Student: Which surface of the target does this binder cover?

Tutor: The target is a polyketide cyclase from Alphaproteobacteria. The binder covers lysine- and arginine-rich strands and a neighbouring, largely hydrophobic patch of loops and helix.

Student: Here is the target: MRQVKTSINIGCSPGDIWRVLMDFPAYADWNPYIEQIVGVPAPGHKLRVTFTLPNGKRKIVRPRVSKLDIRRELRWYSSGFLPGMLRSEYVIRIVSRGAMGSTFYQDQIFSGLMLPLMAGGLLANAQGGLEAMNEALKRRCEDGPEMIEAPYPEALAQPA

And the starting minibinder, 86 residues long: DDDYEEFDFDDDEFEDLKERVAKHPQIDKLMKKLKKYFSKIAKNGEPFDEDAFSDFVSKELKDFDDPDLAEKIKKNVIRFVRFFLN

The two are predicted to dock like this:
Amino acid sequence: MRQVKTSINIGCSPGDIWRVLMDFPAYADWNPYIEQIVGVPAPGHKLRVTFTLPNGKRKIVRPRVSKLDIRRELRWYSSGFLPGMLRSEYVIRIVSRGAMGSTFYQDQIFSGLMLPLMAGGLLANAQGGLEAMNEALKRRCEDGPEMIEAPYPEALAQPA
Amino acid sequence: DDDYEEFDFDDDEFEDLKERVAKHPQIDKLMKKLKKYFSKIAKNGEPFDEDAFSDFVSKELKDFDDPDLAEKIKKNVIRFVRFFLN
Repeated sequence: MRQVKTSINIGCSPGDIWRVLMDFPAYADWNPYIEQIVGVPAPGHKLRVTFTLPNGKRKIVRPRVSKLDIRRELRWYSSGFLPGMLRSEYVIRIVSRGAMGSTFYQDQIFSGLMLPLMAGGLLANAQGGLEAMNEALKRRCEDGPEMIEAPYPEALAQPA
Repeated sequence: DDDYEEFDFDDDEFEDLKERVAKHPQIDKLMKKLKKYFSKIAKNGEPFDEDAFSDFVSKELKDFDDPDLAEKIKKNVIRFVRFFLN
């Protein structure tokens, strides 16, 4: 088992943070790591999640939600083609700090036969992506919605 | 944008195929061979060579009792490893 575990303190209530996290249509406005989530975040349902990698490439996965605890936790997982080949689990958790705000945890957990292929670079990229999302979430929650200039230059005028 | 890479695991055919494969009696042997293969590459510090991997999978599926399913397994195993590493 390999894990990438991150956390960040955010000066907002769990409800405020949750509201930003569940507003899937707005993800492209603030989230540098997860560009899009489509679907119902309920146990047993599949989502379509688009990740933006540091090299500009986008990967789309269709994980299944394993847990939803409103204002506390969302979990999903995906797996490789063969049984036991790879399991990737994504976890967010929010823990209240009372009047001081909340701690937001974001973890990615890997297990299976492909773990030996998991070079330090892959883990470092996951760490960097999760941390970038943590900072962006903090900014969005504490400062409110970011002013968005016109959509992407000429490239955004094309269908995604 | 032309370099955009998309990999979709969630069509009905893919999920049906995963279930058929998971229950197939010859899959345990393949999984043991894959485990040894990936461990060896990682231990030696070798970059992933897709052509060599493809040859390995073809060799290990040579005696598979369903040739059409074996070809689908090969295709999707390679596709997933490519997705994971990129």

Tutor: All structures and binding effects we discuss are computed, not measured. Each candidate alters the binder and is compared with the incumbent, the best design so far.

Student: What happens with A42V and F84T?

Tutor: Computed binding stays about level, so the starting design remains the incumbent. In helix 2, valine keeps alanine's contact with target P116 and adds L117. In helix 4, the smaller threonine still touches target M114 and M118 but gives up L86 and L122. A gain may offset a loss, or both may matter little.

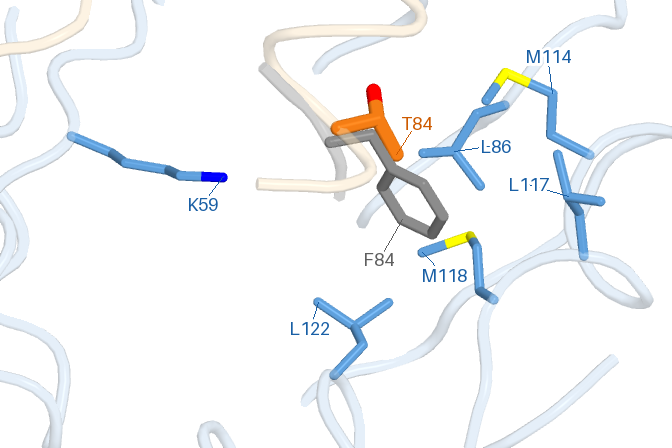
F84T among target L86, M114, M118 and L122, with the old side chain gray, the new one orange and target residues blue. Each close-up shows one of several predicted models, with close polar atoms joined by dashes; a bond that most other predictions lack is treated as absent in the text.

Student: And Y4I with E5Q, in the binder's strand?

Tutor: The modelled interaction is essentially unchanged. Isoleucine rests against target R58 as tyrosine does. Glutamine 5 forms backbone hydrogen bonds with target R58 and I60, which glutamate only grazes, but these bring no evident advantage.

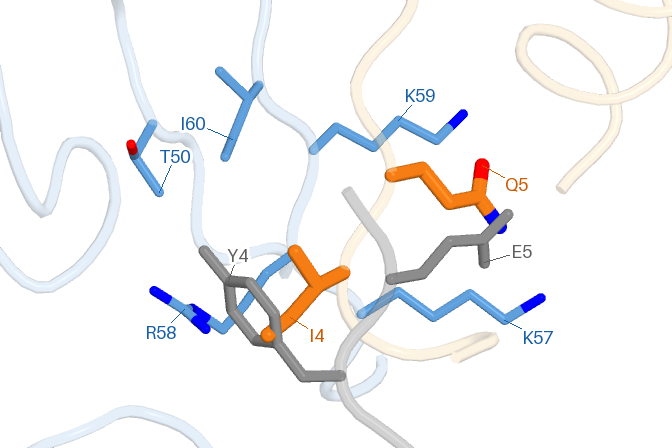
Y4I and E5Q near target R58, K59 and I60.

Student: What about Y4F with E5R?

Tutor: The pair is predicted to leave binding much as it is. Phenylalanine keeps target R58 and adds I60, while arginine only brushes R58. Binder D11 also meets target R62. Reversing the charge at position 5 seems tolerable, perhaps because that side chain is hardly engaged.

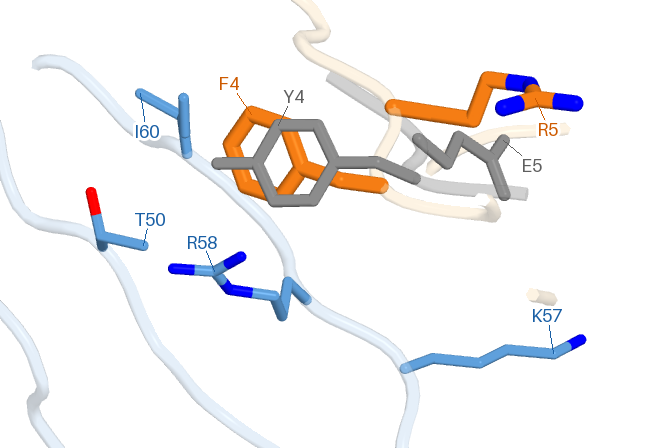
Y4F and E5R beside target R58 and I60.

Student: How do D2K and F14Y fare?

Tutor: The modelled interface improves, and this candidate becomes the incumbent. Position 2, in a loop, has no lasting target contact with either residue. In helix 1, tyrosine lies against target F81 just as phenylalanine does, preserving an aromatic pairing. The contacts don't explain the gain, and neither change can be credited alone.

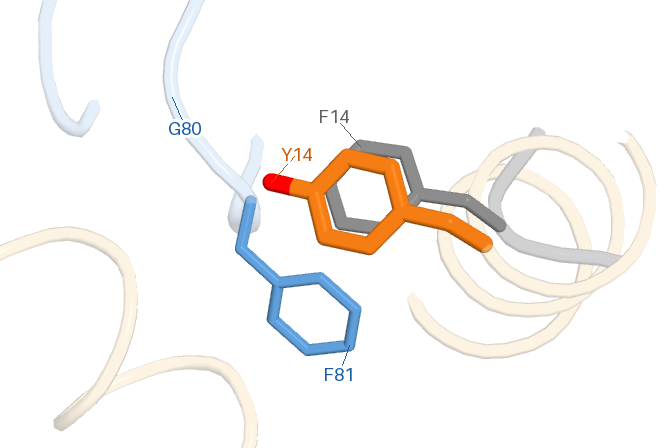
F14Y next to target G80 and F81.

Student: What do N76Y and F84L do in helix 4?

Tutor: Computed binding goes down. Position 76 touches target F81 either way. Leucine 84 retains target L86, M114 and M118 but loses L122 and the backbone hydrogen bond to K59 that F84 makes in the incumbent. Those losses might matter, but the earlier threonine also gives up contacts without a net cost, so the bulkier residue 76 may contribute.

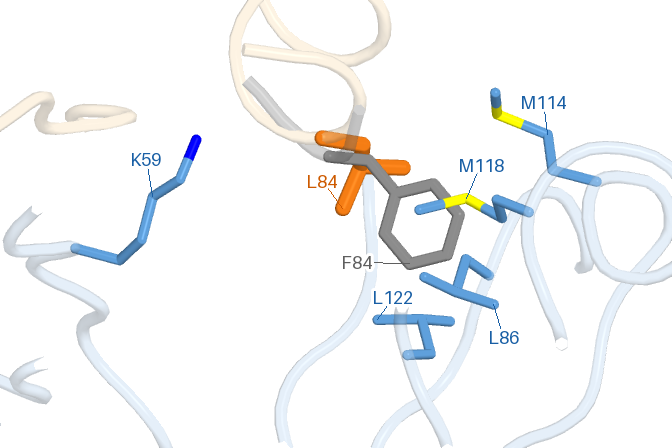
F84L with target K59, L86, M114, M118 and L122.

Student: And Y14I with F83H?

Tutor: The modelled interaction gets much weaker. Isoleucine hardly reaches target F81, where tyrosine sits snugly. In helix 4, F83 lies against target K59 and V61 and makes a backbone hydrogen bond to K59, whereas the more polar histidine merely skims K59. Binder V21 also loses target F81, and K18 and F80 lose S79. Disturbing both parts of the site probably loosens the whole fit.

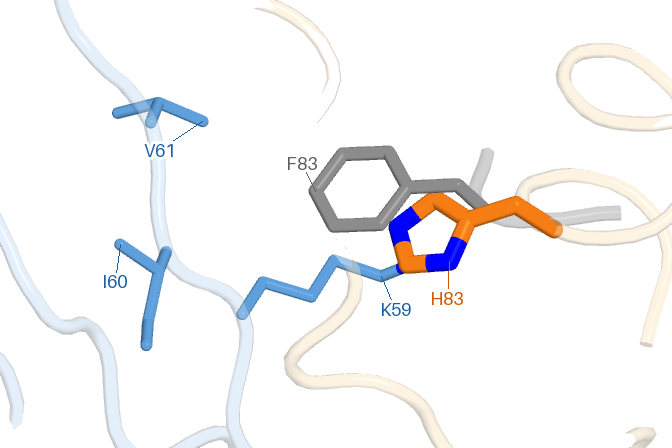
F83H beside target K59, I60 and V61.

Student: What about F83Y with L85S?

Tutor: These are predicted to diminish binding. Tyrosine keeps the interactions with target K59 and adds a hydrogen bond to the I60 backbone, but leaves V61. Position 85 is marginal before and after, grazing target L117 and L122 as leucine and M118 as serine. Binder F84 also loses target M114. Both changes add polarity near hydrophobic residues, which may be the cost.

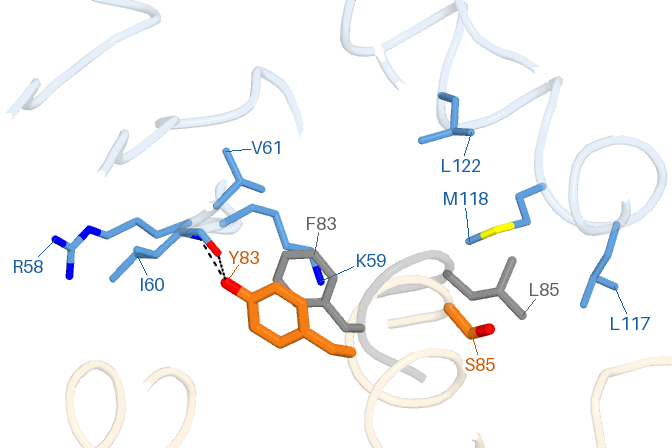
F83Y and L85S near target K59, I60, V61 and M118.

Student: What follows from F80R and F84R?

Tutor: Computed binding falls sharply. Arginine 80 hydrogen-bonds to the backbone of target S79 but loses phenylalanine's contacts with L86 and M114. Arginine 84 hydrogen-bonds to target S78 and S88 while losing L122 and the bond to K59. The new bonds probably cannot repay the cost of pushing charges into a greasy patch.

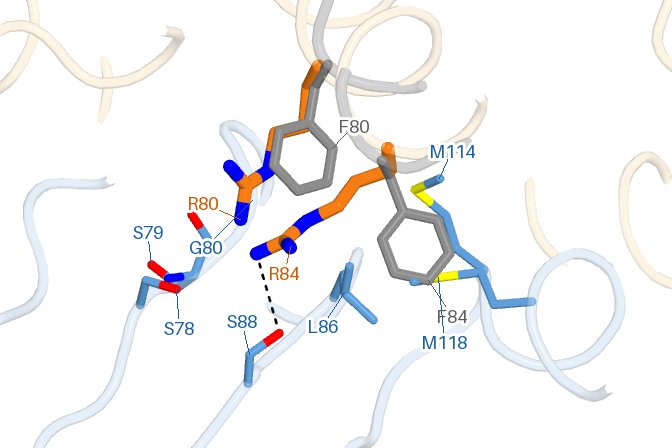
F80R and F84R among target S78, S79, L86, S88 and M114.

Student: How about E6D with K72A?

Tutor: The modelled interface holds roughly steady, and the incumbent stays. In the strand, aspartate keeps glutamate's contact with target I60 and adds a salt bridge to R62. In helix 4, alanine gives up only lysine's faint touch on target F81. Either acid seems to suit this basic surface.

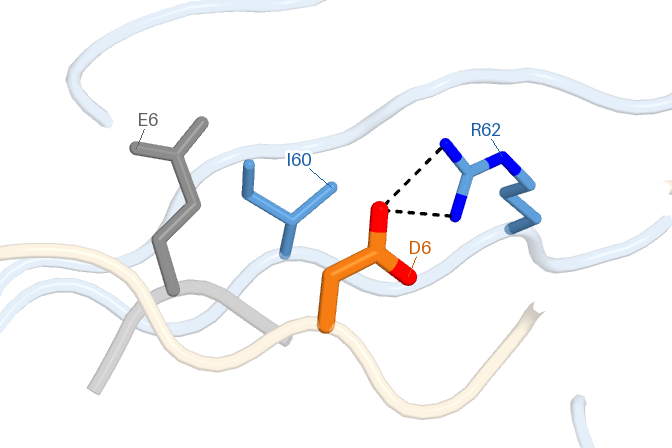
E6D near target I60 and R62, with the old binder laid onto the new pose.

Student: And F84Y with N86Y?

Tutor: The modelled interface deteriorates. Tyrosine 84 keeps target L86 and M118 but loses M114, L122 and the bond to K59. At the binder's tail, residue 86 makes a backbone hydrogen bond to target K57 either way. The added hydroxyl at 84 may fit poorly, though the change at 86 could share the blame.

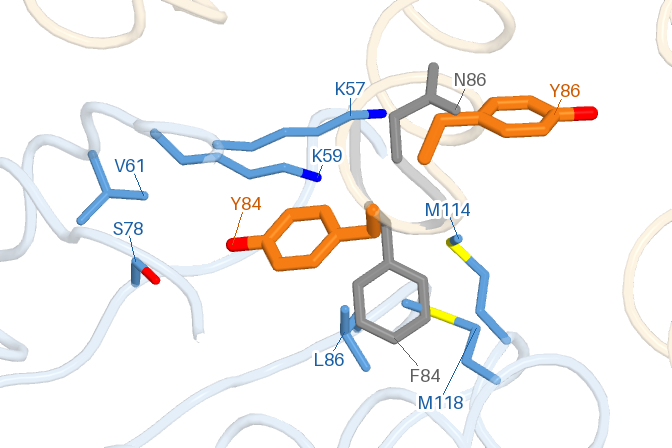
F84Y and N86Y with target K57, K59, L86, M114 and M118.

Student: What do F9E and M31I do?

Tutor: They are predicted to boost binding, so both join K2 and Y14 in a new incumbent. Loop residue F9 has no stable target contact, whereas glutamate lies along target R62 and hydrogen-bonds to its backbone. In helix 2, isoleucine keeps target L82 and trades methionine's G84 and L113 for P83. Binder I27 also gains target L82. An acid beside arginine and a closer hydrophobic fit are both plausible reasons.

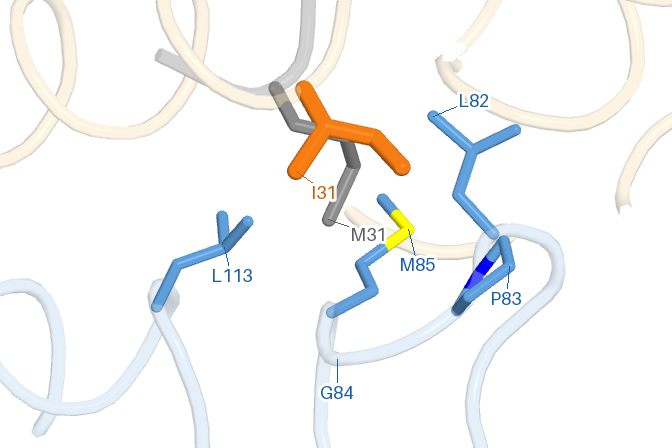
M31I beside target L82, P83, G84 and L113.

Student: What about V81L and L85I in helix 4?

Tutor: The modelled interaction gets weaker. Leucine 81 adds target M85 to valine's contact with M114. Isoleucine 85 only grazes target L117, against which leucine rests in this incumbent. Binder I41 loses L117 too, and L30 loses target L82. Since both changes stay hydrophobic, shape is the likelier problem.

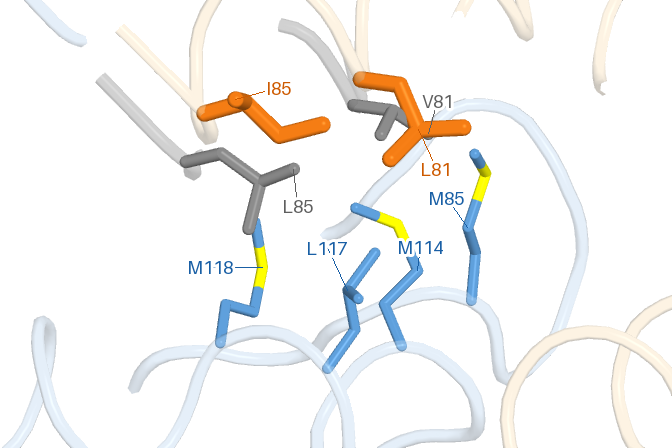
V81L and L85I near target M85, M114, L117 and M118.

Student: And Y4F with N44K?

Tutor: Computed binding barely moves. Phenylalanine keeps target I60 but drops tyrosine's contact with R58, and binder L85 loses target L117. Position 44, in helix 2, stays clear of the target either way. Once more, the hydroxyl at position 4 looks dispensable.

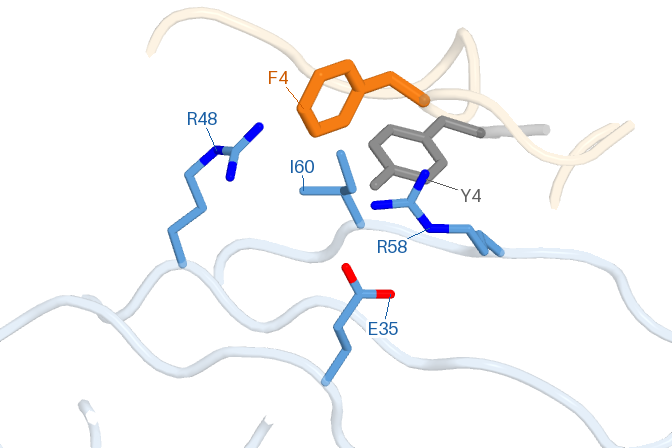
Y4F near target R58 and I60.

Student: How do E6Y and I73F turn out?

Tutor: The modelled interface deteriorates badly. Tyrosine 6 keeps target I60 and hydrogen-bonds to R62, but forfeits the salt bridge that glutamate makes with R48 in the incumbent. In helix 4, phenylalanine adds target L82 to isoleucine's contact with F81, while binder I27, L30 and I31 all lose L82. The larger ring may displace helix 2, and the missing charge may also hurt.

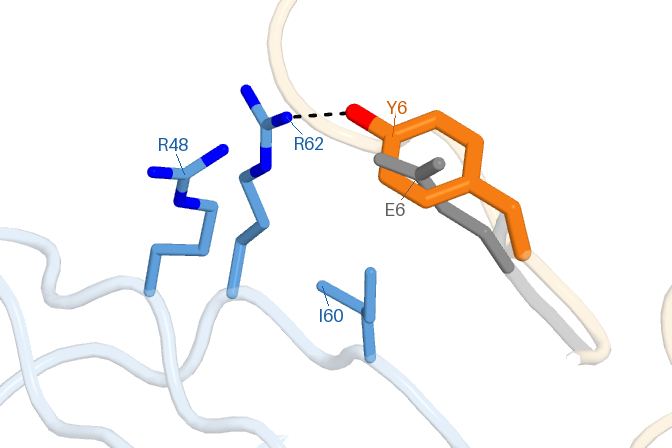
E6Y with target R48, I60 and R62.

Student: What happens with K18E and V21D in helix 1?

Tutor: They are predicted to diminish binding greatly. Lysine and valine both lie against target F81, and lysine also hydrogen-bonds to S79; neither acid keeps a steady target contact. Short, charged side chains are probably poor substitutes for the hydrocarbon covering that ring.

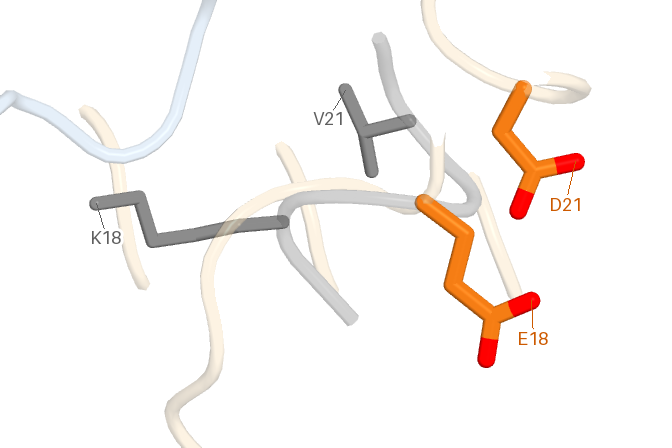
K18E and V21D, with the old binder laid onto the new pose and no target residue close enough to draw.

Student: Which design comes out best overall?

Tutor: The incumbent carrying D2K, F9E, F14Y and M31I. It is predicted to bind better than the start, with a confidently modelled interface. Its sequence is: DKDYEEFDEDDDEYEDLKERVAKHPQIDKLIKKLKKYFSKIAKNGEPFDEDAFSDFVSKELKDFDDPDLAEKIKKNVIRFVRFFLN

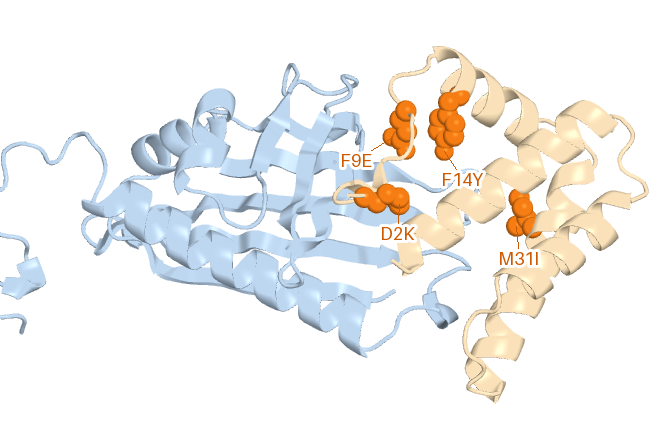
The final complex, with the target pale blue, the binder pale orange and side chains that differ from the start as orange spheres.

Student: So what does this target want from a binder?

Tutor: The changes come in pairs, so individual preferences are inferences. The predictions favor a hydrophobic enclosure for target F81 and L82. Binder Y14, L17, K18, V21, I73 and N76 surround F81, with an aromatic at 14, while aliphatic I27, L30, I31 and V77 meet L82.

They also favor phenylalanines on helix 4: binder F80 and F84 against target L86 and M114, and F83 against K59 and V61, although threonine at 84 is tolerated alongside A42V. Binder F38, I41 and L85 cover target L117.

On the basic side, they favor backbone pairing with target R58 and I60, and binder acids at 6, 9, 10 and 15 facing target R48, R62 and K46. Binder positions 4, 5, 44 and 72 look permissive. The predictions argue against acids at 18 and 21, arginines at 80 and 84, more polar rings at 83, and extra bulk at 73, 76 or 81, even when such changes add a contact.